The surface this binder covers is a mostly greasy stretch of helices on FluC, a bacterial fluoride channel. Phenylalanines, methionines and other nonpolar side chains dominate it, with a few polar groups among them.

The target sequence: MDKWRNLAIGGLMGVAARYLFAGWVYKATGTDFPYGTMAVNLSGCLLVGFFNSLAEVKFLLSPNDRILLMTGFCGAYTTFSTLMLETSNLINDGEMLRAAANFFGSGLLGFLLFRLGACLGTAI

The starting design, a 67-residue minibinder: QHHRENKKDAAKFLELALALADAYEDAIEEAESEPDPEATEFLIEFLSVGKGESETFAGMLREFLAQ

Folding the sequences together gives this model.
């Protein structure tokens, strides 16, 4: 029962955080390019790397903490489906270079930020 | 004119997306050969997501090129 509560709490917090942060980014940048989704996914990669190190290297996260923070929050906070939809929209709008930048840029920077987050978690 | 330029770019990005998917598959195979499943479980999941994303993007580019 406690695992289901933690999953629900983490998931609700993750969806809310995604909505608010993406919204703030779009307010600042406009919607011509999907900076909001990119910012959410990149920050999510950083968080996943950090929590993974806390869990697997430092053993600082209980099983219930992992469910709340990693499965629930990070799972709901990041969005692969929105990234693919927005990339498809850029292709359909005739913006092929921007579509490639969205896809490959998110992948490259996401991996680098995951590695950075993992390093930061190990350093604690 | 824009469509022709986009088709040239799409063909290049399709080749890149397929190469990336192959690289992810090779990395998954290497990770699966490791004897320590705890060390590789998260890595295999991460690489599998990357492979799937690359294949999805390749699919989008194929559909564009078929028009």
């Amino acid at each position: 029962m406690d695992k289901w509560r933690n999953l629900a709490i983490g998931g609700l917090m993750g969806v809310a955080a995604r909505y608010l942060f993406a919204g703030w980014v779009y307010k600042a940048t406009g919607t011509d390019f999907p900076y909001g989704t990119m910012a959410v996914n990149l920050s999510g990669c950083l968080l996943v790397g950090f929590f993974n190190s806390l869990a697997e290297v430092k053993f600082l996260l209980s099983p219930n903490d992992r469910i709340l923070l990693m499965t629930g929050f990070c799972g709901a906070y990041t969005t692969f489906s929105t990234l693919m939809l927005e990339t498809s929209n850029l292709i359909n709008d005739g913006e092929m270079l921007r579509a490639a930048a969205n896809f490959f840029g998110s992948g490259l920077l996401g991996f680098l930020l995951f590695r950075l987050g993992a390093c930061l978690g190990t350093a604690i | 004119q824009h469509h022709r330029e986009n088709k040239k770019d799409a063909a290049k990005f399709l080749e890149l997306a397929l190469a990336l998917a192959d690289a992810y598959e090779d990395a998954i195979e290497e990770a699966e050969s490791e004897p320590d499943p705890e060390a590789t479980e998260f890595l295999i999941e991460f690489l599998s997501v990357g492979k799937g994303e690359s294949e999805t993007f390749a699919g989008m580019l194929r559909e564009f090129l078929a028009q």

All structures and binding changes here are computed, not measured in the lab. The binder lays two helices against the target. Each variant is built on the best design so far, the working design, and compared with it.

With Leu16Gln and Phe64Ile, the binder is predicted to grip the target far worse. No reliable pose emerges. Leu16 originally rests on the target's Phe104, and Phe64 on its Ile91 and Met96, so a polar amide and a smaller side chain may both cover these oily patches poorly.

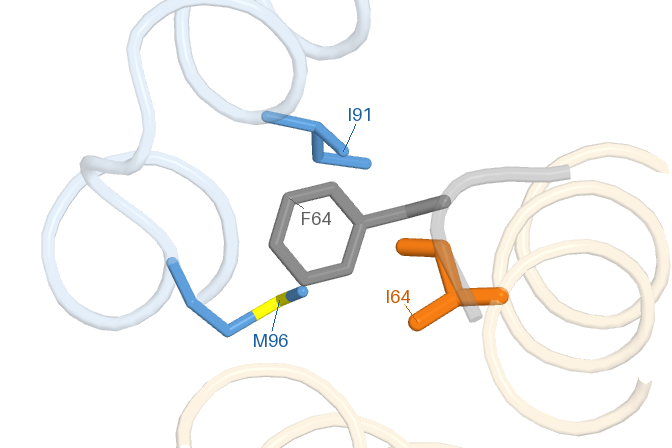
Phe64Ile beside the target's Ile91 and Met96, with the old side chain gray, the new one orange and target residues blue. Dashes in these pictures mark polar contacts in a single prediction; only those that persist from model to model count as bonds in the text.

For Glu53Asp, Met60Asn and Phe64Arg, the predicted consequence is a large loss in complex formation. The binder's placement becomes uncertain. Glu53 is shortened where it reached the target's Phe80 and Phe103, while Met60, lying across the target's Met84, Ser88 and Ile91, turns polar and position 64 gains a charge. Burying such groups is usually costly.

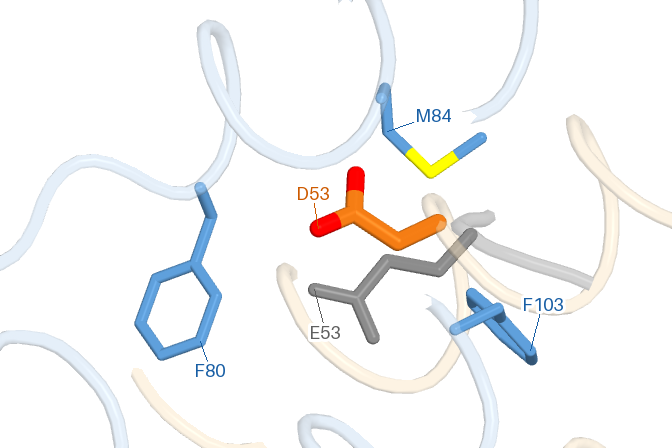
Glu53Asp near the target's Phe80, Met84 and Phe103.

Introduced into the working design, Leu16Phe, Glu53Ala and Phe57Leu produce a steep drop in predicted binding. Again there is no dependable pose. All the new residues are nonpolar, so shape may matter too: leucine might not fill the space Phe57 occupies against the target's Thr87, Phe103 and Phe104.

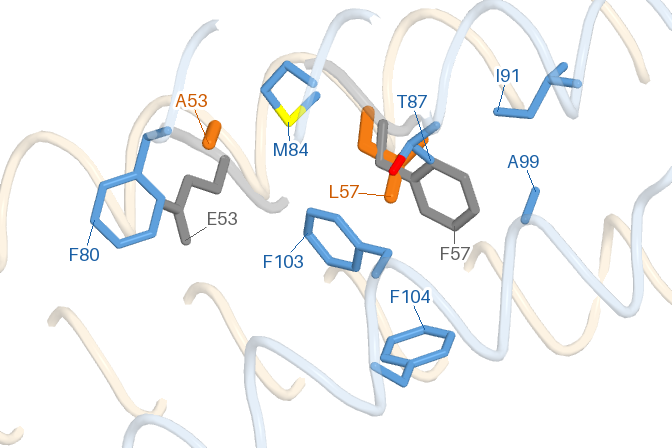
Phe57Leu and Glu53Ala among target residues including Phe80, Thr87, Phe103 and Phe104.

With Phe13Gln, Leu20Phe and Phe64Met, the modelled grip is much weaker. The complex cannot be placed with confidence. Losing Phe13, which spans the target's Met96, Leu97, Ala100 and Phe104, is a plausible cause, though the other edits also alter contacting residues.

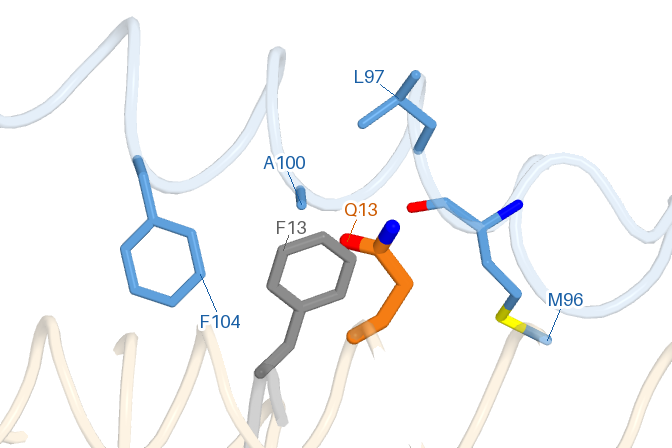
Phe13Gln facing the target's Met96, Leu97, Ala100 and Phe104.

Ala23Ile and Thr40Asn bring a predicted gain, and this variant becomes the working design. Neither position touches the target consistently before or after, so the contacts leave the improvement unexplained.

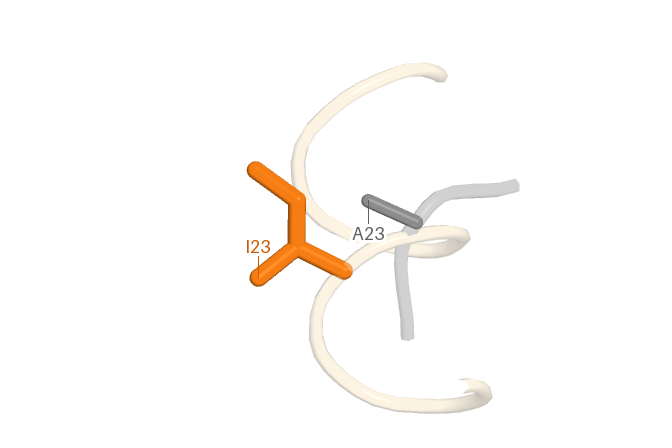
Ala23Ile, with no target residue near enough to draw.

Added to that design, Asp9Tyr, Glu53Ser and Phe64Val produce a loss in predicted binding. Tyr9 settles on the target's Leu97, which aspartate only grazed, but Ser53 gives up the target's Phe80 and Val64 its Ile91. The binder's Asn6 also loses its hydrogen bond to the backbone of target Gly94. These losses may outweigh the tyrosine's contribution.

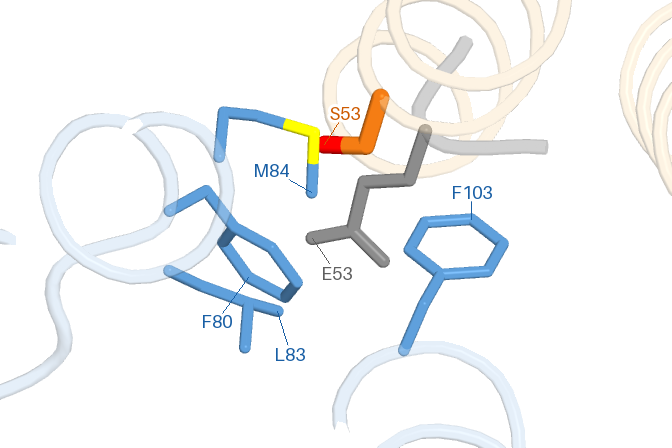
Glu53Ser near the target's Phe80, Leu83, Met84 and Phe103.

With Leu16Met and Ala39Ile, the binder is expected to hold on less well. Met16 keeps the target's Phe104, and position 39 still only brushes the target's Glu56. Elsewhere, binder Phe57 picks up target Ile91 while binder Phe46 leaves target Phe114, an exchange that offers no clear explanation.

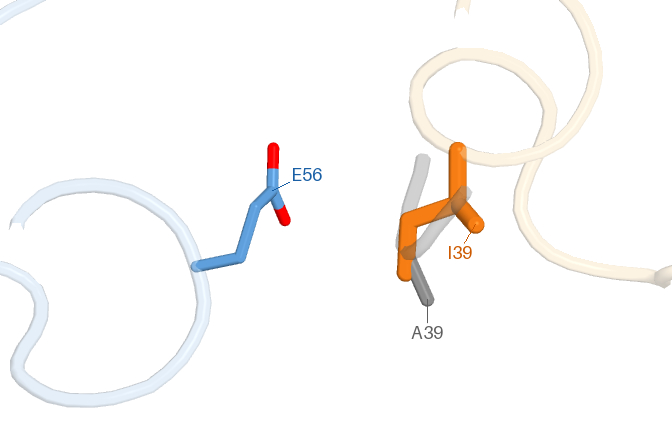
Ala39Ile beside the target's Glu56.

For Asp9Tyr, Leu16Met and Thr56Glu, the computed result is a gain, and all three are carried forward. Tyr9 again lies on the target's Leu97, while Met16 and the binder's new Glu56 retain the target's Phe104 and Met84, respectively. An aromatic ring should suit leucine better than aspartate does, but Asp9Tyr and Leu16Met have each appeared in a losing variant, so no single edit earns the credit.

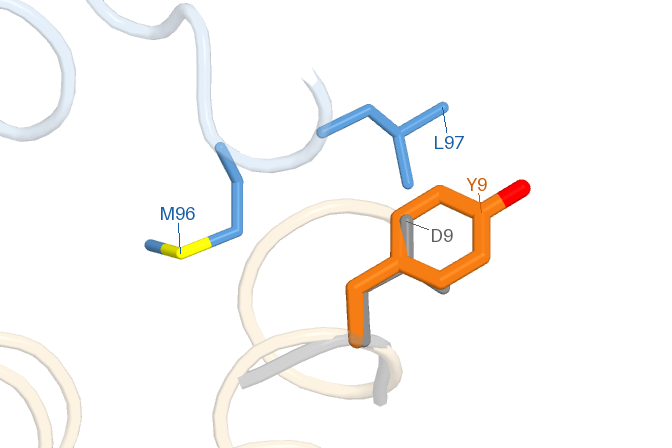
Asp9Tyr next to the target's Met96 and Leu97.

Introduced together, Ala39Ile, Leu43Ala and Ser54Ala reduce predicted binding. Position 39 loses its faint touch on the target's Glu56, position 43 has no lasting contact either way, and position 54 still skims the target's Phe103. Such small shifts say little about the cause.

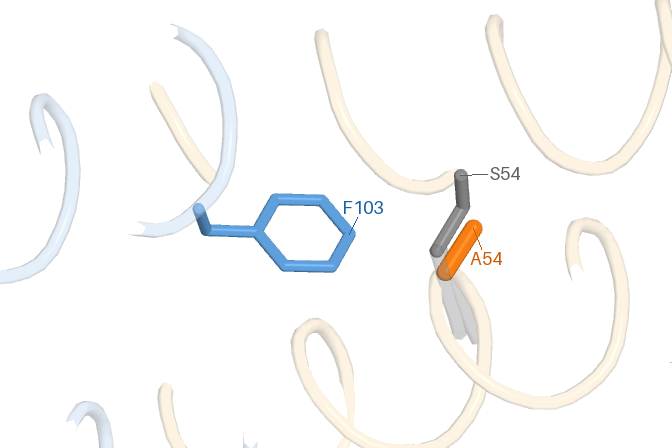
Ser54Ala near the target's Phe103.

With Phe46Tyr, Glu53Trp and Met60Tyr, the predicted grip is far worse. No trustworthy pose remains. Each edit enlarges a side chain already against the target: position 46 at Phe114, 53 at Phe80 and Met84, and 60 at Met84, Ser88 and Ile91. Crowding is a reasonable guess.

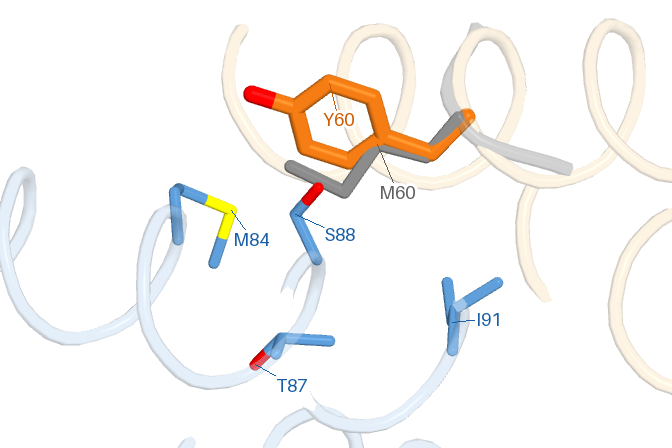
Met60Tyr by the target's Met84, Thr87, Ser88 and Ile91.

For Ala39Ile, Gly50Leu and Glu53Ser, the prediction is a large gain, making this the working design. Leu50 reaches the target's Phe80, where glycine offered no side chain. Ser53 withdraws from that ring but keeps the target's Met84, and Ile39 now sits against the target's Ala55 and Glu56. On the first helix, Ala17 gains target Phe104 and Leu20 gains target Gly107 and Leu108, although binder Phe46 and Phe64 let go of target Phe114 and Ile91, respectively.

Ala39Ile and Glu53Ser both featured in earlier losses, so context seems important. Leucine may be a better partner for Phe80 than charged glutamate, with the small serine making room.

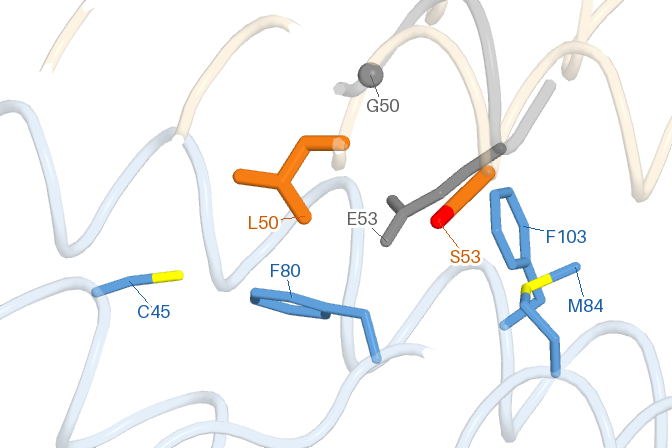
Glu53Ser and Gly50Leu near the target's Cys45, Phe80, Met84 and Phe103.

Introduced into this design, Met16Glu, Glu56Pro and Met60Gln produce a severe loss in modelled binding. The pose is no longer well defined. Likely liabilities include a charge beside the target's Phe104, a helix-disrupting proline over its Met84, and an amide facing its Ile91.

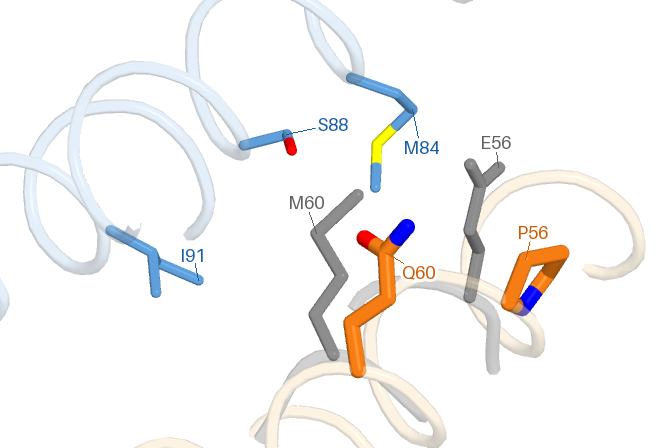
Met60Gln and Glu56Pro overlaid on the working design's pose, by the target's Met84, Ser88 and Ile91.

With Lys12Val, Ala31Leu and Val49Asp, the binder is predicted to grip worse. Positions 12 and 31 make no regular target contact, while Asp49 still meets the target's Phe80, probably an awkward neighbor for a carboxylate. Binder Phe64 regains target Ile91, but Ala17 and Leu20 shed their recently added contacts.

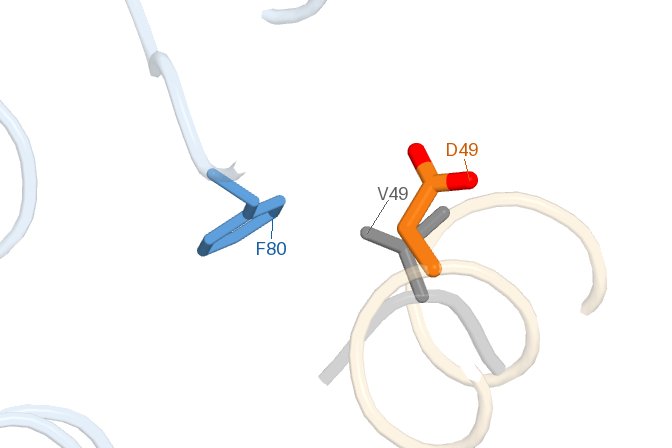
Val49Asp against the target's Phe80.

For Ala10Ser, Ile23Val and Phe42Ala, the expected consequence is a large loss. Phe42 nestles among the target's Val48, Met70, Thr71, Cys74 and Gly75, whereas alanine reaches only Met70, presumably leaving a hollow. Ser10 loosens from target Met96, and Val23 keeps target Phe111, which Ile23 has come to touch. Also gone are Leu20's contact with target Leu108, Glu30's salt bridge to target Arg115 and Asn40's hydrogen bond to target Asn52.

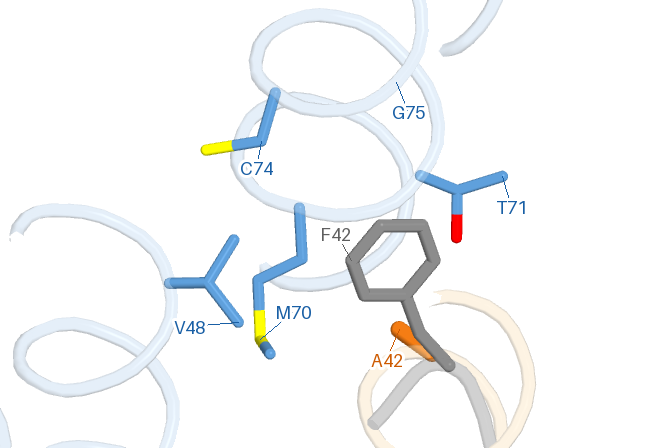
Phe42Ala amid the target's Val48, Met70, Thr71, Cys74 and Gly75.

Placed in the working design, Asn6Leu, Met16Leu and Met60Pro sharply lower predicted binding. No convincing pose is found. Leucine served at position 16 before, so suspicion falls on the others: Leu6 cannot make asparagine's side-chain hydrogen bond to target Gly94, and Pro60 removes methionine's reach while probably distorting the helix.

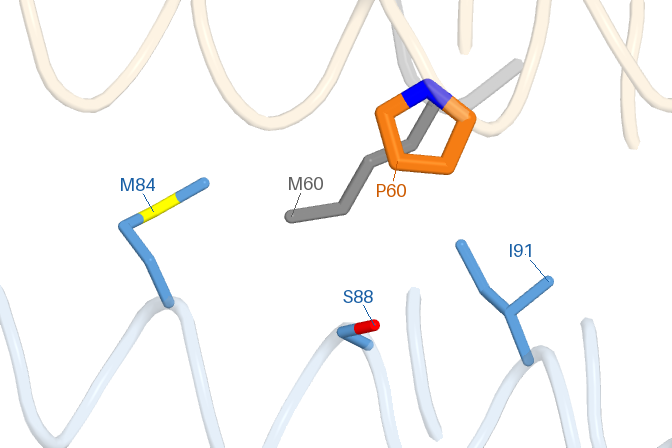
Met60Pro overlaid on the working design's pose, by the target's Met84, Ser88 and Ile91.

With Glu30Lys, Leu47Ile and Leu50Gly, the computed grip is far weaker. Lys30 cannot pair with the target's positively charged Arg115, Ile47 drops its Phe114, and Gly50 drops its Phe80. Ala17 and Leu20 lose contacts too. This fits a useful role for Leu50, without isolating it.

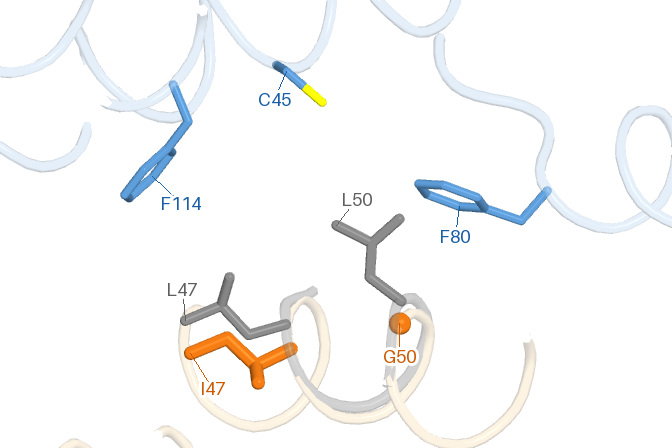
Leu50Gly and Leu47Ile near the target's Cys45, Phe80 and Phe114.

The best design overall is the one reached with Ala39Ile, Gly50Leu and Glu53Ser, which also carries Ala23Ile, Thr40Asn, Asp9Tyr, Leu16Met and Thr56Glu. It is predicted to bind far better than the start, with a confidently modelled interface.

Its sequence: QHHRENKKYAAKFLEMALALADIYEDAIEEAESEPDPEINEFLIEFLSVLKGSSEEFAGMLREFLAQ

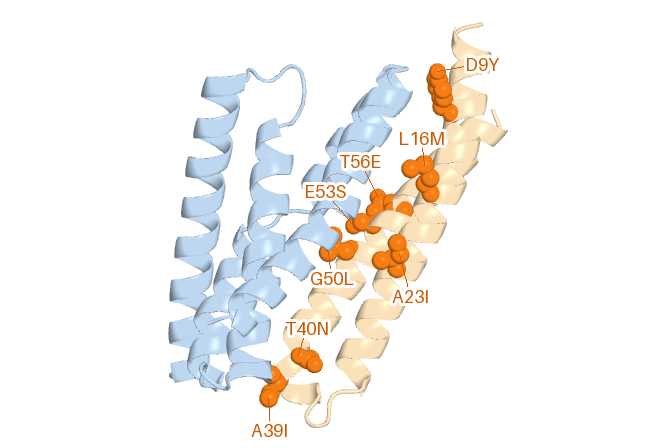
The whole final complex, with the target pale blue, the binder pale orange and side chains changed from the start as orange spheres.

The predictions favor broad, well-fitted nonpolar coverage of this target, though edits always came in groups, so individual preferences are inferences. On the binder's first helix, that means Phe13 over target Met96 and Leu97, methionine or leucine at 16 on target Phe104, and Leu20 beside it. On the second, it means Phe42 in the pocket by target Val48 and Met70, Leu47 on target Phe114, and Val49 and Leu50 on target Phe80, with a small serine at 53. Further along, Phe57 covers target Phe103 and Phe104, Met60 spans target Met84 and Ile91, and Phe64 meets target Met96. Every variant that replaced Met60 or Phe64 fared worse.

The favored design also matches polar groups to specific partners: Asn6 to the backbone of target Gly94, Glu30 to target Arg115 and Asn40 to target Asn52. The predictions argue against polar or charged residues at 13, 16, 49, 60 and 64, prolines in the second helix, shrinking the anchoring phenylalanines, and enlarging several snug side chains at once.